# A helical minibinder for a WXG100 family protein

The target is a WXG100 family type VII secretion target from Pseudonocardiaceae: MSGMQVSAEAIGGSAKEILGTGDSLTGEIAAFRSQVEALTGAFGADELGSALGTIYQIVSEAAFESFEDNADGLAEIGTTLQGMADEYTAVEAANQQSLQQVMGELA

The starting design is an 83-residue minibinder: SELEKISKLEDKIFKAFKDKLKFAYKKLEEALDAVNKLKDDSDEDKKIRKRLKKLMKELERRMKKNKRFEKAMKAILKLLKAS

Computed backbone of the complex, before any changes:
């Protein structure tokens, strides 16, 4: 087993696991956003409660954007690692094909 | 209370992202370790190592940013509960 083959297996395994963490984060974002919107009345009607509630909504919207970026970043990492593993695997397959051709010529 | 419901949802989502970002970071470390064990120090291996380290730094930045949001949102909820 070549060092390139070992690296492809390790990188590919990592890519698979990251991609397999799946769409649950998108669901978590949607659930939190929906619940915060449904509960805006809980912030109170007095001037202090209303002001703090407005600030919470502004900060939470910025956090939602960061969460969406995080989910996109995880998918990007997974596909990037998959591409690296594919690159190593392609070199390994080409080497095996060349070796099989040489061995067949020696038979 | 409604504020307590928001607090629990907040804890859940920040934990979910923290766990998954940490998991991805650990997997990048394992991938980097596997590549570092290669005896062949080719230009391709150097490029792959550089890209893995960059991805790890980006994850660190995201984790720190999420921690700042968590602190801010928890602080606001604490003030709302006291008001």
């Amino acid at each position: 087993m070549s060092g390139m083959q070992v690296s492809a297996e390790a990188i590919g395994g990592s890519a698979k696991e990251i991609l397999g963490t799946g769409d649950s984060l998108t669901g978590e974002i949607a659930a939190f956003r929906s619940q915060v919107e449904a509960l805006t009345g809980a912030f109170g009607a007095d001037e202090l409660g209303s002001a703090l509630g407005t600030i919470y909504q502004i900060v939470s919207e910025a956090a939602f954007e960061s969460f969406e970026d995080n989910a996109d970043g995880l998918a990007e990492i997974g596909t990037t690692l998959q591409g690296m593993a594919d690159e190593y695997t392609a070199v390994e397959a080409a080497n095996q094909q060349s070796l099989q051709q040489v061995m067949g010529e020696l038979a | 209370s409604e504020l307590e419901k928001i607090s629990k949802l907040e804890d859940k989502i920040f934990k979910a992202f923290k766990d998954k970002l940490k998991f991805a970071y650990k997997k990048l470390e394992e991938a980097l370790d596997a590549v570092n064990k290669l005896k062949d120090d080719s230009d391709e291996d150097k490029k792959i190592r550089k890209r893995l380290k960059k991805l790890m730094k980006e994850l660190e930045r995201r984790m720190k940013k999420n921690k700042r949001f968590e602190k801010a949102m928890k602080a606001i909820l604490k003030l709302l509960k006291a008001s």

The site is a long, largely hydrophobic face of the target's helices. It runs from Leu39, Phe43 and Tyr56, past Phe32 and Phe67, to Ile77, Met84 and Tyr88, with acidic residues along its edges. The binder lays two helices against it.

All structures and binding effects here are model predictions, and experiments might show otherwise. Each mutant carries edits to the binder and is compared with the working design, the best so far.

## Arg62Met

For Arg62Met, the predicted outcome is no change in affinity. Arginine forms a salt bridge with target Asp69 and rests against Asn70. Methionine gives up the bridge, keeps Asn70 and reaches Gly73, so added packing may offset the lost charge pair. The edit is not kept.

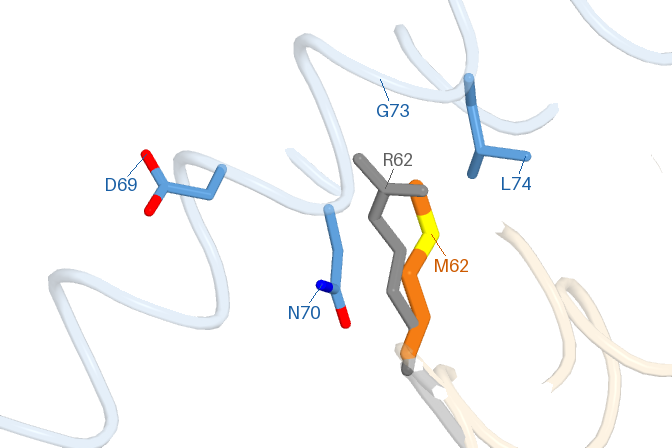
Arg62Met, with the old side chain in gray, the new in orange, and target Asp69, Asn70, Gly73 and Leu74 in blue. Here and below, any dashes link polar atoms that lie close in one sampled model; the text follows the consensus of the predictions, so the two can differ.

## Glu2Gln

If Glu2Gln is made, the mutant is expected to match the working design. Both side chains lie against target Leu39 and Ala42, and the amide adds a hydrogen bond to the Ala42 backbone. Competition from water may limit that bond's value. Binder Glu2 stays.

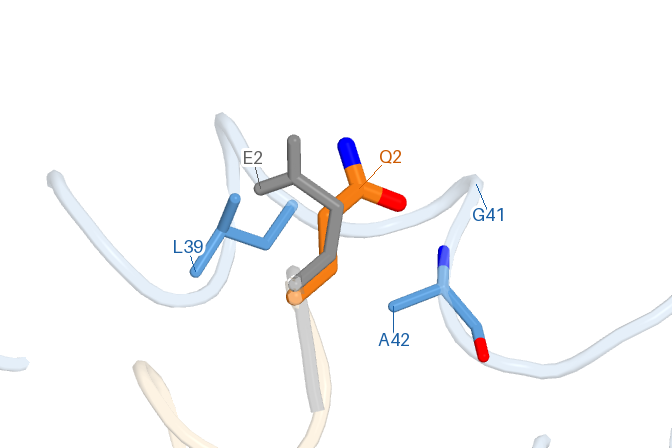
Glu2Gln beside target Leu39, Gly41 and Ala42.

## Ala24Tyr + Leu28Ala + Leu77Asp

Predicted binding under Ala24Tyr + Leu28Ala + Leu77Asp is preserved. Tyrosine covers target Ile18, Leu74 and Ile77, where alanine only grazes the first two. Meanwhile, binder position 28 loses target Ile77, and the new aspartate hardly reaches target Tyr56. Gains and losses may cancel, and none of the edits is retained.

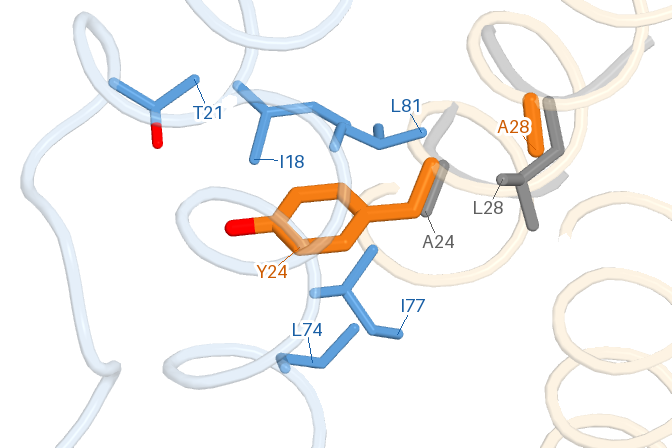
Ala24Tyr and Leu28Ala near target Ile18, Leu74, Ile77 and Leu81.

## Phe23Asn

The prediction for Phe23Asn is unchanged affinity. A ring lying against target Glu17 gives way to an amide that hydrogen-bonds to it. This polar edge seems to accept either interaction, and the working design keeps phenylalanine.

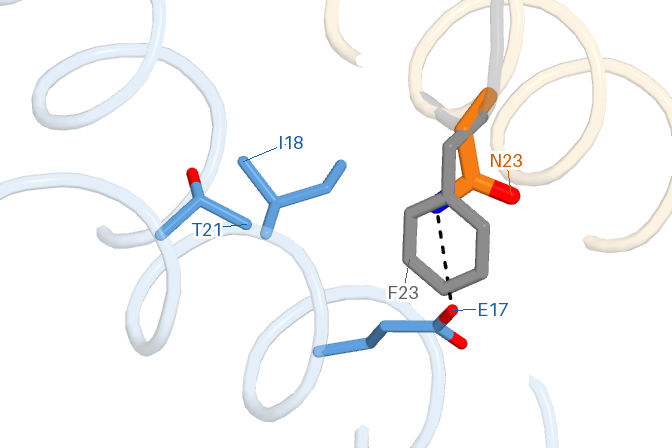
Phe23Asn with target Glu17, Ile18 and Thr21.

## Leu28Val

With Leu28Val, the mutant is predicted to outperform the working design. Leucine presses on target Ile77, whereas valine only brushes Ile18, Ile77 and Leu81. Elsewhere, binder Arg51 gains a salt bridge to target Glu87, and binder Phe17 and Leu55 reach target Ala71 and Leu81 respectively, although binder Asn66 loses its hydrogen bonds to the target.

Valine's own contacts do not explain the gain, but a shorter side chain may let the helices settle differently. The edit is carried forward.

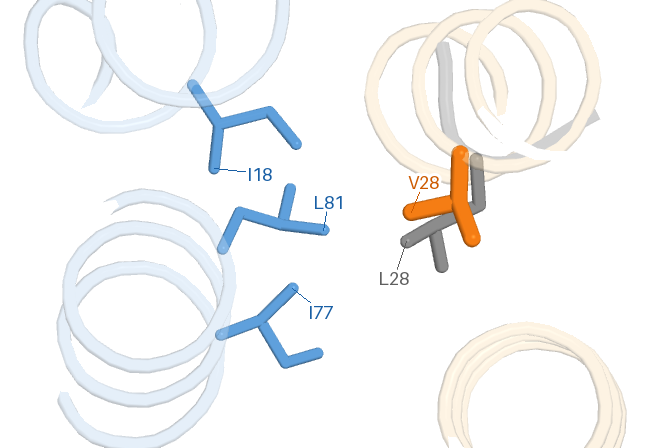
Leu28Val facing target Ile18, Ile77 and Leu81.

## Lys20Pro + Asp45Val + Phe69Tyr

Modelled binding under Lys20Pro + Asp45Val + Phe69Tyr is impaired. Proline and tyrosine keep their predecessors' partners, but valine cannot replace aspartate's hydrogen bond to target Tyr88. Proline also lacks a backbone amide hydrogen and may disturb the binder's first helix. The mutant cannot separate these effects and is dropped.

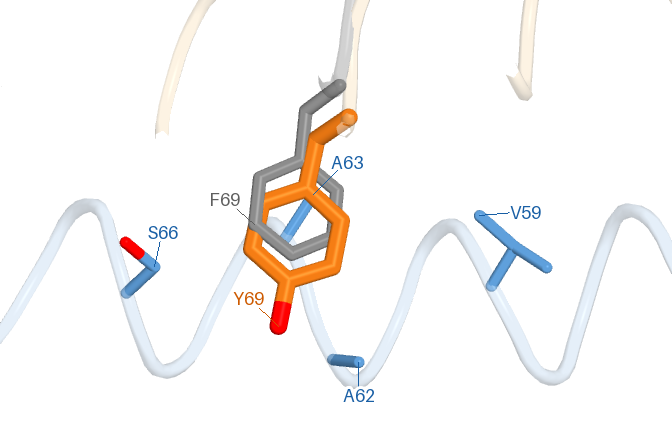
Phe69Tyr near target Val59, Ala62, Ala63 and Ser66.

## Lys47Arg

For Lys47Arg, the computed outcome is about the same affinity. Lysine has no lasting contact with the target, while arginine forms a salt bridge with its Glu87. An exposed ion pair may do little more than repay the cost of shedding water. Lysine stays.

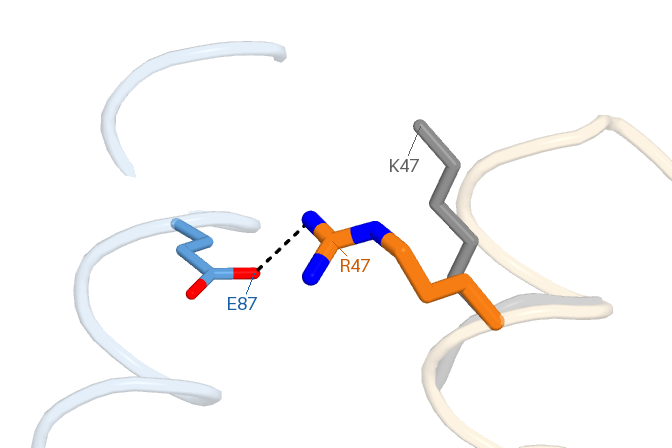
Lys47Arg beside target Glu87.

## Ala31Met + Glu44Tyr + Arg51His

If Ala31Met + Glu44Tyr + Arg51His is made, the working design is expected to remain the better binder. Methionine touches target Ile11, as alanine does, and tyrosine settles against target Glu87 and Tyr88. Histidine keeps target Met84 but loses the bridge to Glu87. Crowding by methionine is one possible cost, but no edit is isolated, and all are discarded.

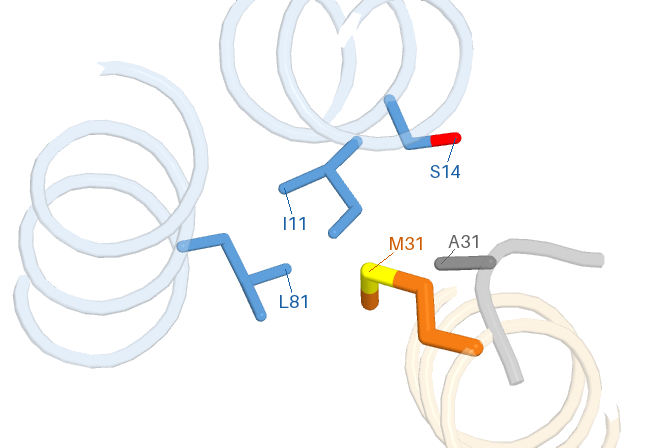
Ala31Met with target Ile11, Ser14 and Leu81.

## Glu2Phe + Ala24Leu + Leu52Val

Predicted binding under Glu2Phe + Ala24Leu + Leu52Val is severely impaired. Phenylalanine adds contacts with target Leu39 and Phe43, and the new leucine adds target Leu74. At binder position 52, however, firm packing against target Met84 fades to a glancing touch. That loosening may contribute, as may the added bulk elsewhere. The set is rejected.

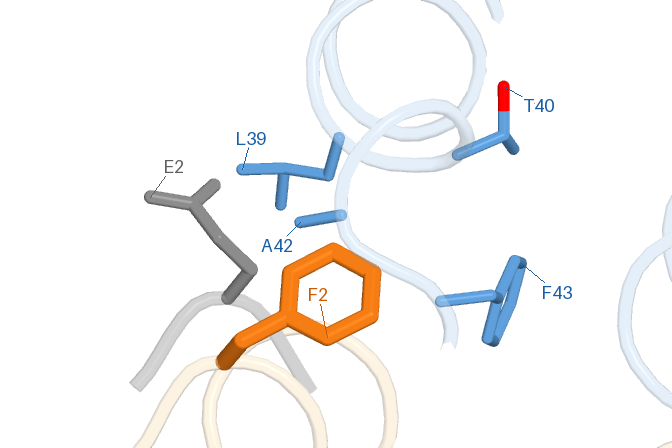
Glu2Phe near target Leu39, Ala42 and Phe43.

## Leu21Phe

Leu21Phe brings no predicted change in affinity. The ring keeps leucine's contact with target Leu74 and extends to Asn70, while binder Lys12 loses its salt bridge to target Glu28. Leucine appears to supply enough nonpolar surface already, and it stays.

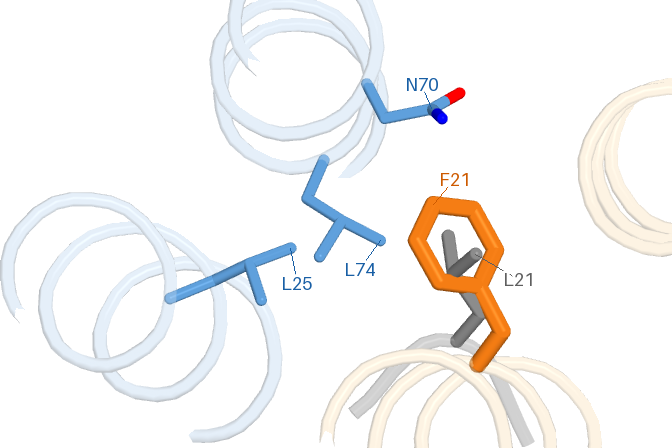
Leu21Phe among target Leu25, Asn70 and Leu74.

## Ile6Leu

With Ile6Leu, the mutant is predicted to equal the working design. Leucine keeps target Leu39 and Tyr56 and adds Phe32, Val36 and Phe43, while binder Leu77 slips off target Tyr56. Either isomer seems to suit this hydrophobic patch. The edit is not adopted.

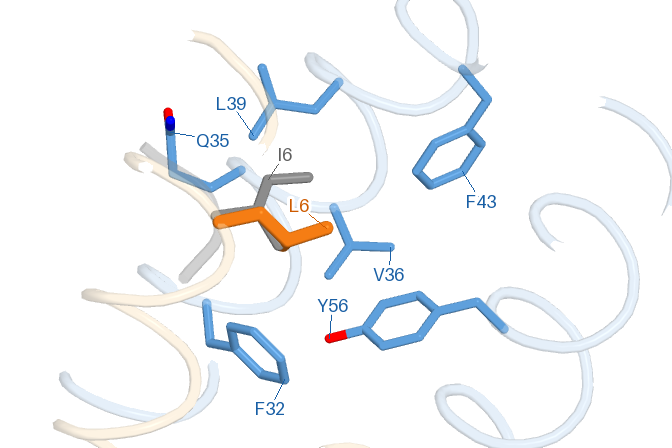
Ile6Leu with target Phe32, Val36, Leu39, Phe43 and Tyr56.

## Leu38Tyr

Computed binding under Leu38Tyr is preserved. From the loop between the binder's helices, leucine touches target Gly3, and tyrosine reaches Val6 as well. Extra contact at this far end of the site apparently matters little, so leucine remains.

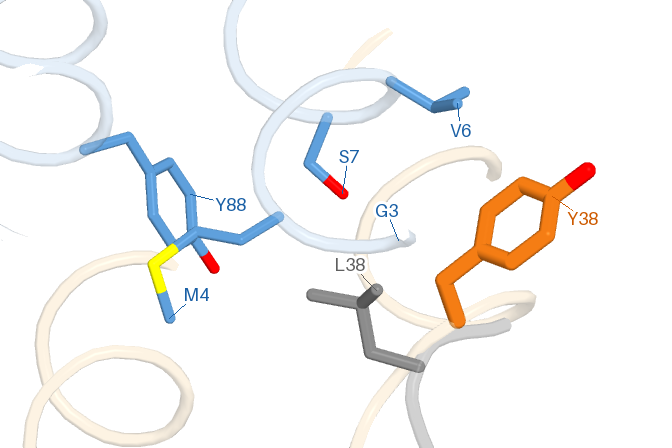
Leu38Tyr near target Gly3, Met4, Val6 and Tyr88.

## Val35Leu + Arg51Ala + Ile76Phe

For Val35Leu + Arg51Ala + Ile76Phe, the predicted outcome is unchanged affinity. Leucine firms up contact with target Ser7 and Ile11, and phenylalanine inherits target Ile55, Tyr56 and Val59. Alanine forfeits the bridge to target Glu87 and most contact with Met84, suggesting that these are dispensable or compensated here. None of the edits is kept.

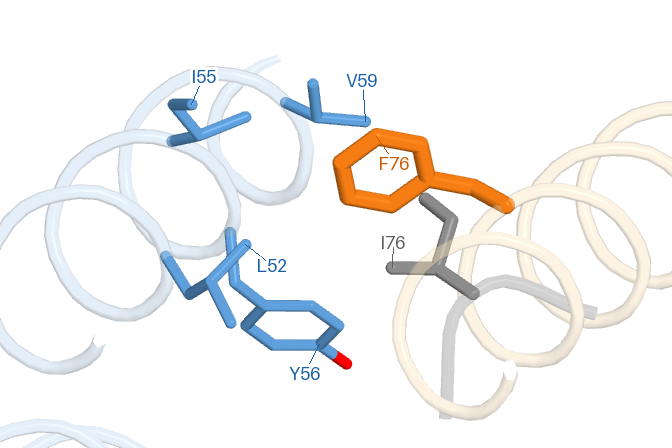
Ile76Phe facing target Leu52, Ile55, Tyr56 and Val59.

## Phe14Ile

If Phe14Ile is made, the working design is predicted to bind better than the mutant. Phenylalanine meets target Phe67 in the middle of the site, whereas isoleucine finds no stable partner. The shorter side chain probably cannot span the gap that the ring fills. Binder Phe14 stays.

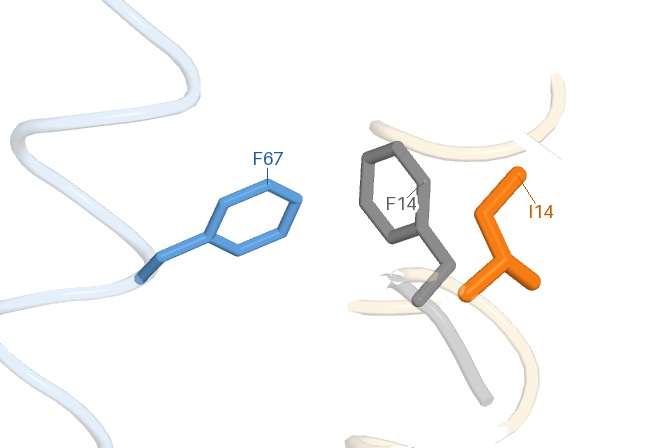
Phe14Ile opposite target Phe67.

## Met73Trp

Binding under Met73Trp is expected to be preserved. Both residues contact target Tyr56, Val59 and Ser60, but the indole exchanges Phe32 for Ala63. This looks like an even trade of nonpolar surface, and methionine is retained.

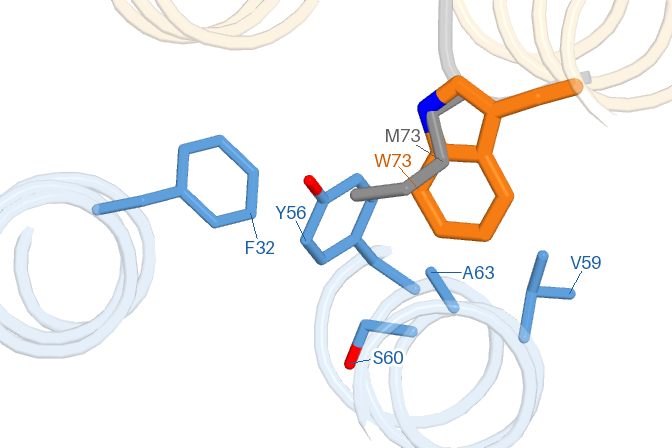
Met73Trp with target Phe32, Tyr56, Val59, Ser60 and Ala63.

## Phe69Tyr

For Phe69Tyr alone, the prediction is no change in affinity. Either ring lies over target Ala62, Ala63 and Ser66, and the hydroxyl makes no hydrogen bond to the target. The earlier loss with this edit therefore more likely reflects Lys20Pro, Asp45Val or the combination. Phenylalanine stays.

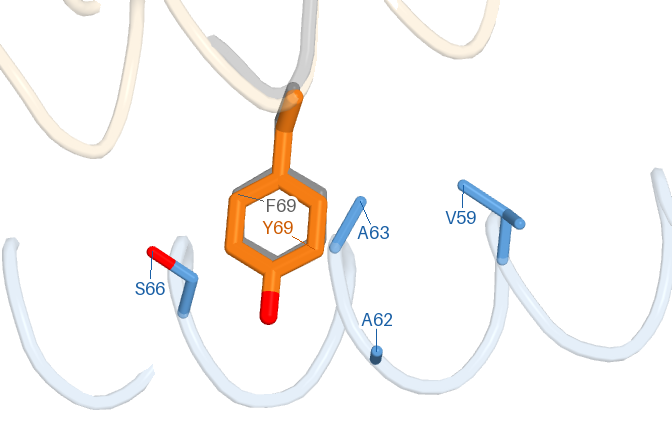
Phe69Tyr over target Val59, Ala62, Ala63 and Ser66.

## Ile13Phe + Ile48His + Leu55Lys

With Ile13Phe + Ile48His + Leu55Lys, the mutant is predicted to outperform the working design. Phenylalanine keeps target Glu28, Ile29, Phe32 and Phe67, placing a ring beside aromatic partners. Histidine retains target Met84 and Tyr88 while adding hydrogen bonds to Glu87 and Tyr88. Lysine keeps target Ile77, trades Leu81 for Thr80 and forms a salt bridge with Glu76.

Aromatic packing and polar bonds at the acidic edge may both help, though no single edit can be credited. All three are carried forward.

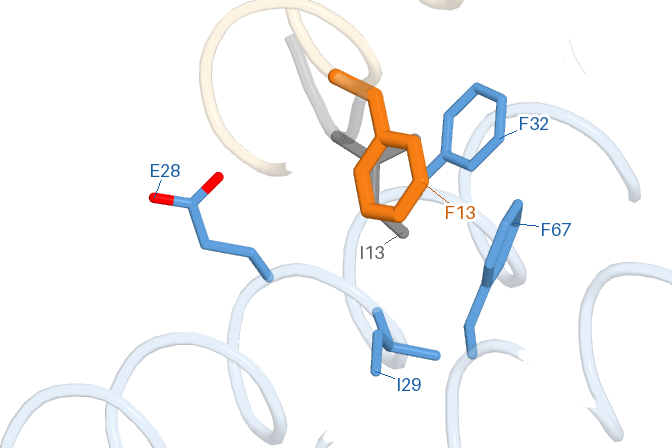
Ile13Phe among target Glu28, Ile29, Phe32 and Phe67.

## The final design

The best design overall carries Ile13Phe + Leu28Val + Ile48His + Leu55Lys: SELEKISKLEDKFFKAFKDKLKFAYKKVEEALDAVNKLKDDSDEDKKHRKRLKKKMKELERRMKKNKRFEKAMKAILKLLKAS

It is predicted to bind far better than the starting design, and its interface is modelled with confidence.

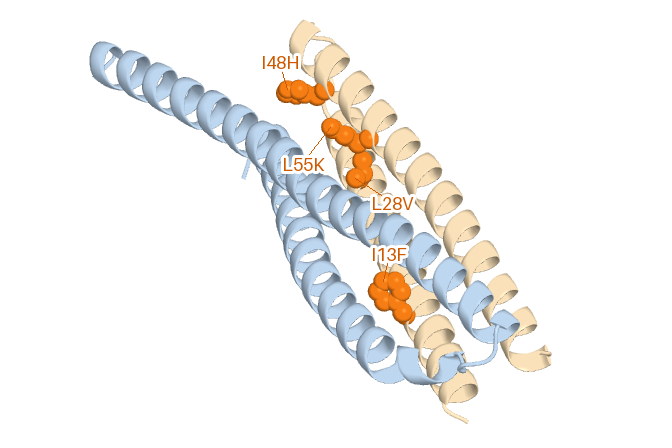
The final complex, with the target in pale blue, the binder in pale orange and side chains that differ from the start as orange spheres.

## What this target wants from a binder

The predictions favor an aromatic centre, with binder Phe13, Phe14 and Phe17 gathered around target Phe67. The evidence is clearest for position 14, the only one of these edited alone. Nonpolar side chains at binder positions 3, 6, 21, 52, 69, 73, 76 and 80 continue the interface. Larger rings at 21 and 73 are tolerated without predicted benefit, and at 28 valine is preferred to leucine.

Along the acidic edge, the favored design combines packing with polar bonds: binder His48 meets target Glu87 and Tyr88, binder Lys55 meets target Glu76, and binder Asp45 also bonds to target Tyr88. A salt bridge alone is a poor guide, since adding one at binder position 47 or removing one at 62 leaves predicted affinity about the same.

The predictions argue against replacing binder Phe14 with isoleucine. On the weaker evidence of combined edits, they also suggest caution with proline in the first helix, loss of the hydrogen bond at 45, a shorter side chain at 52, and added bulk at 2, 24, 31 or 44.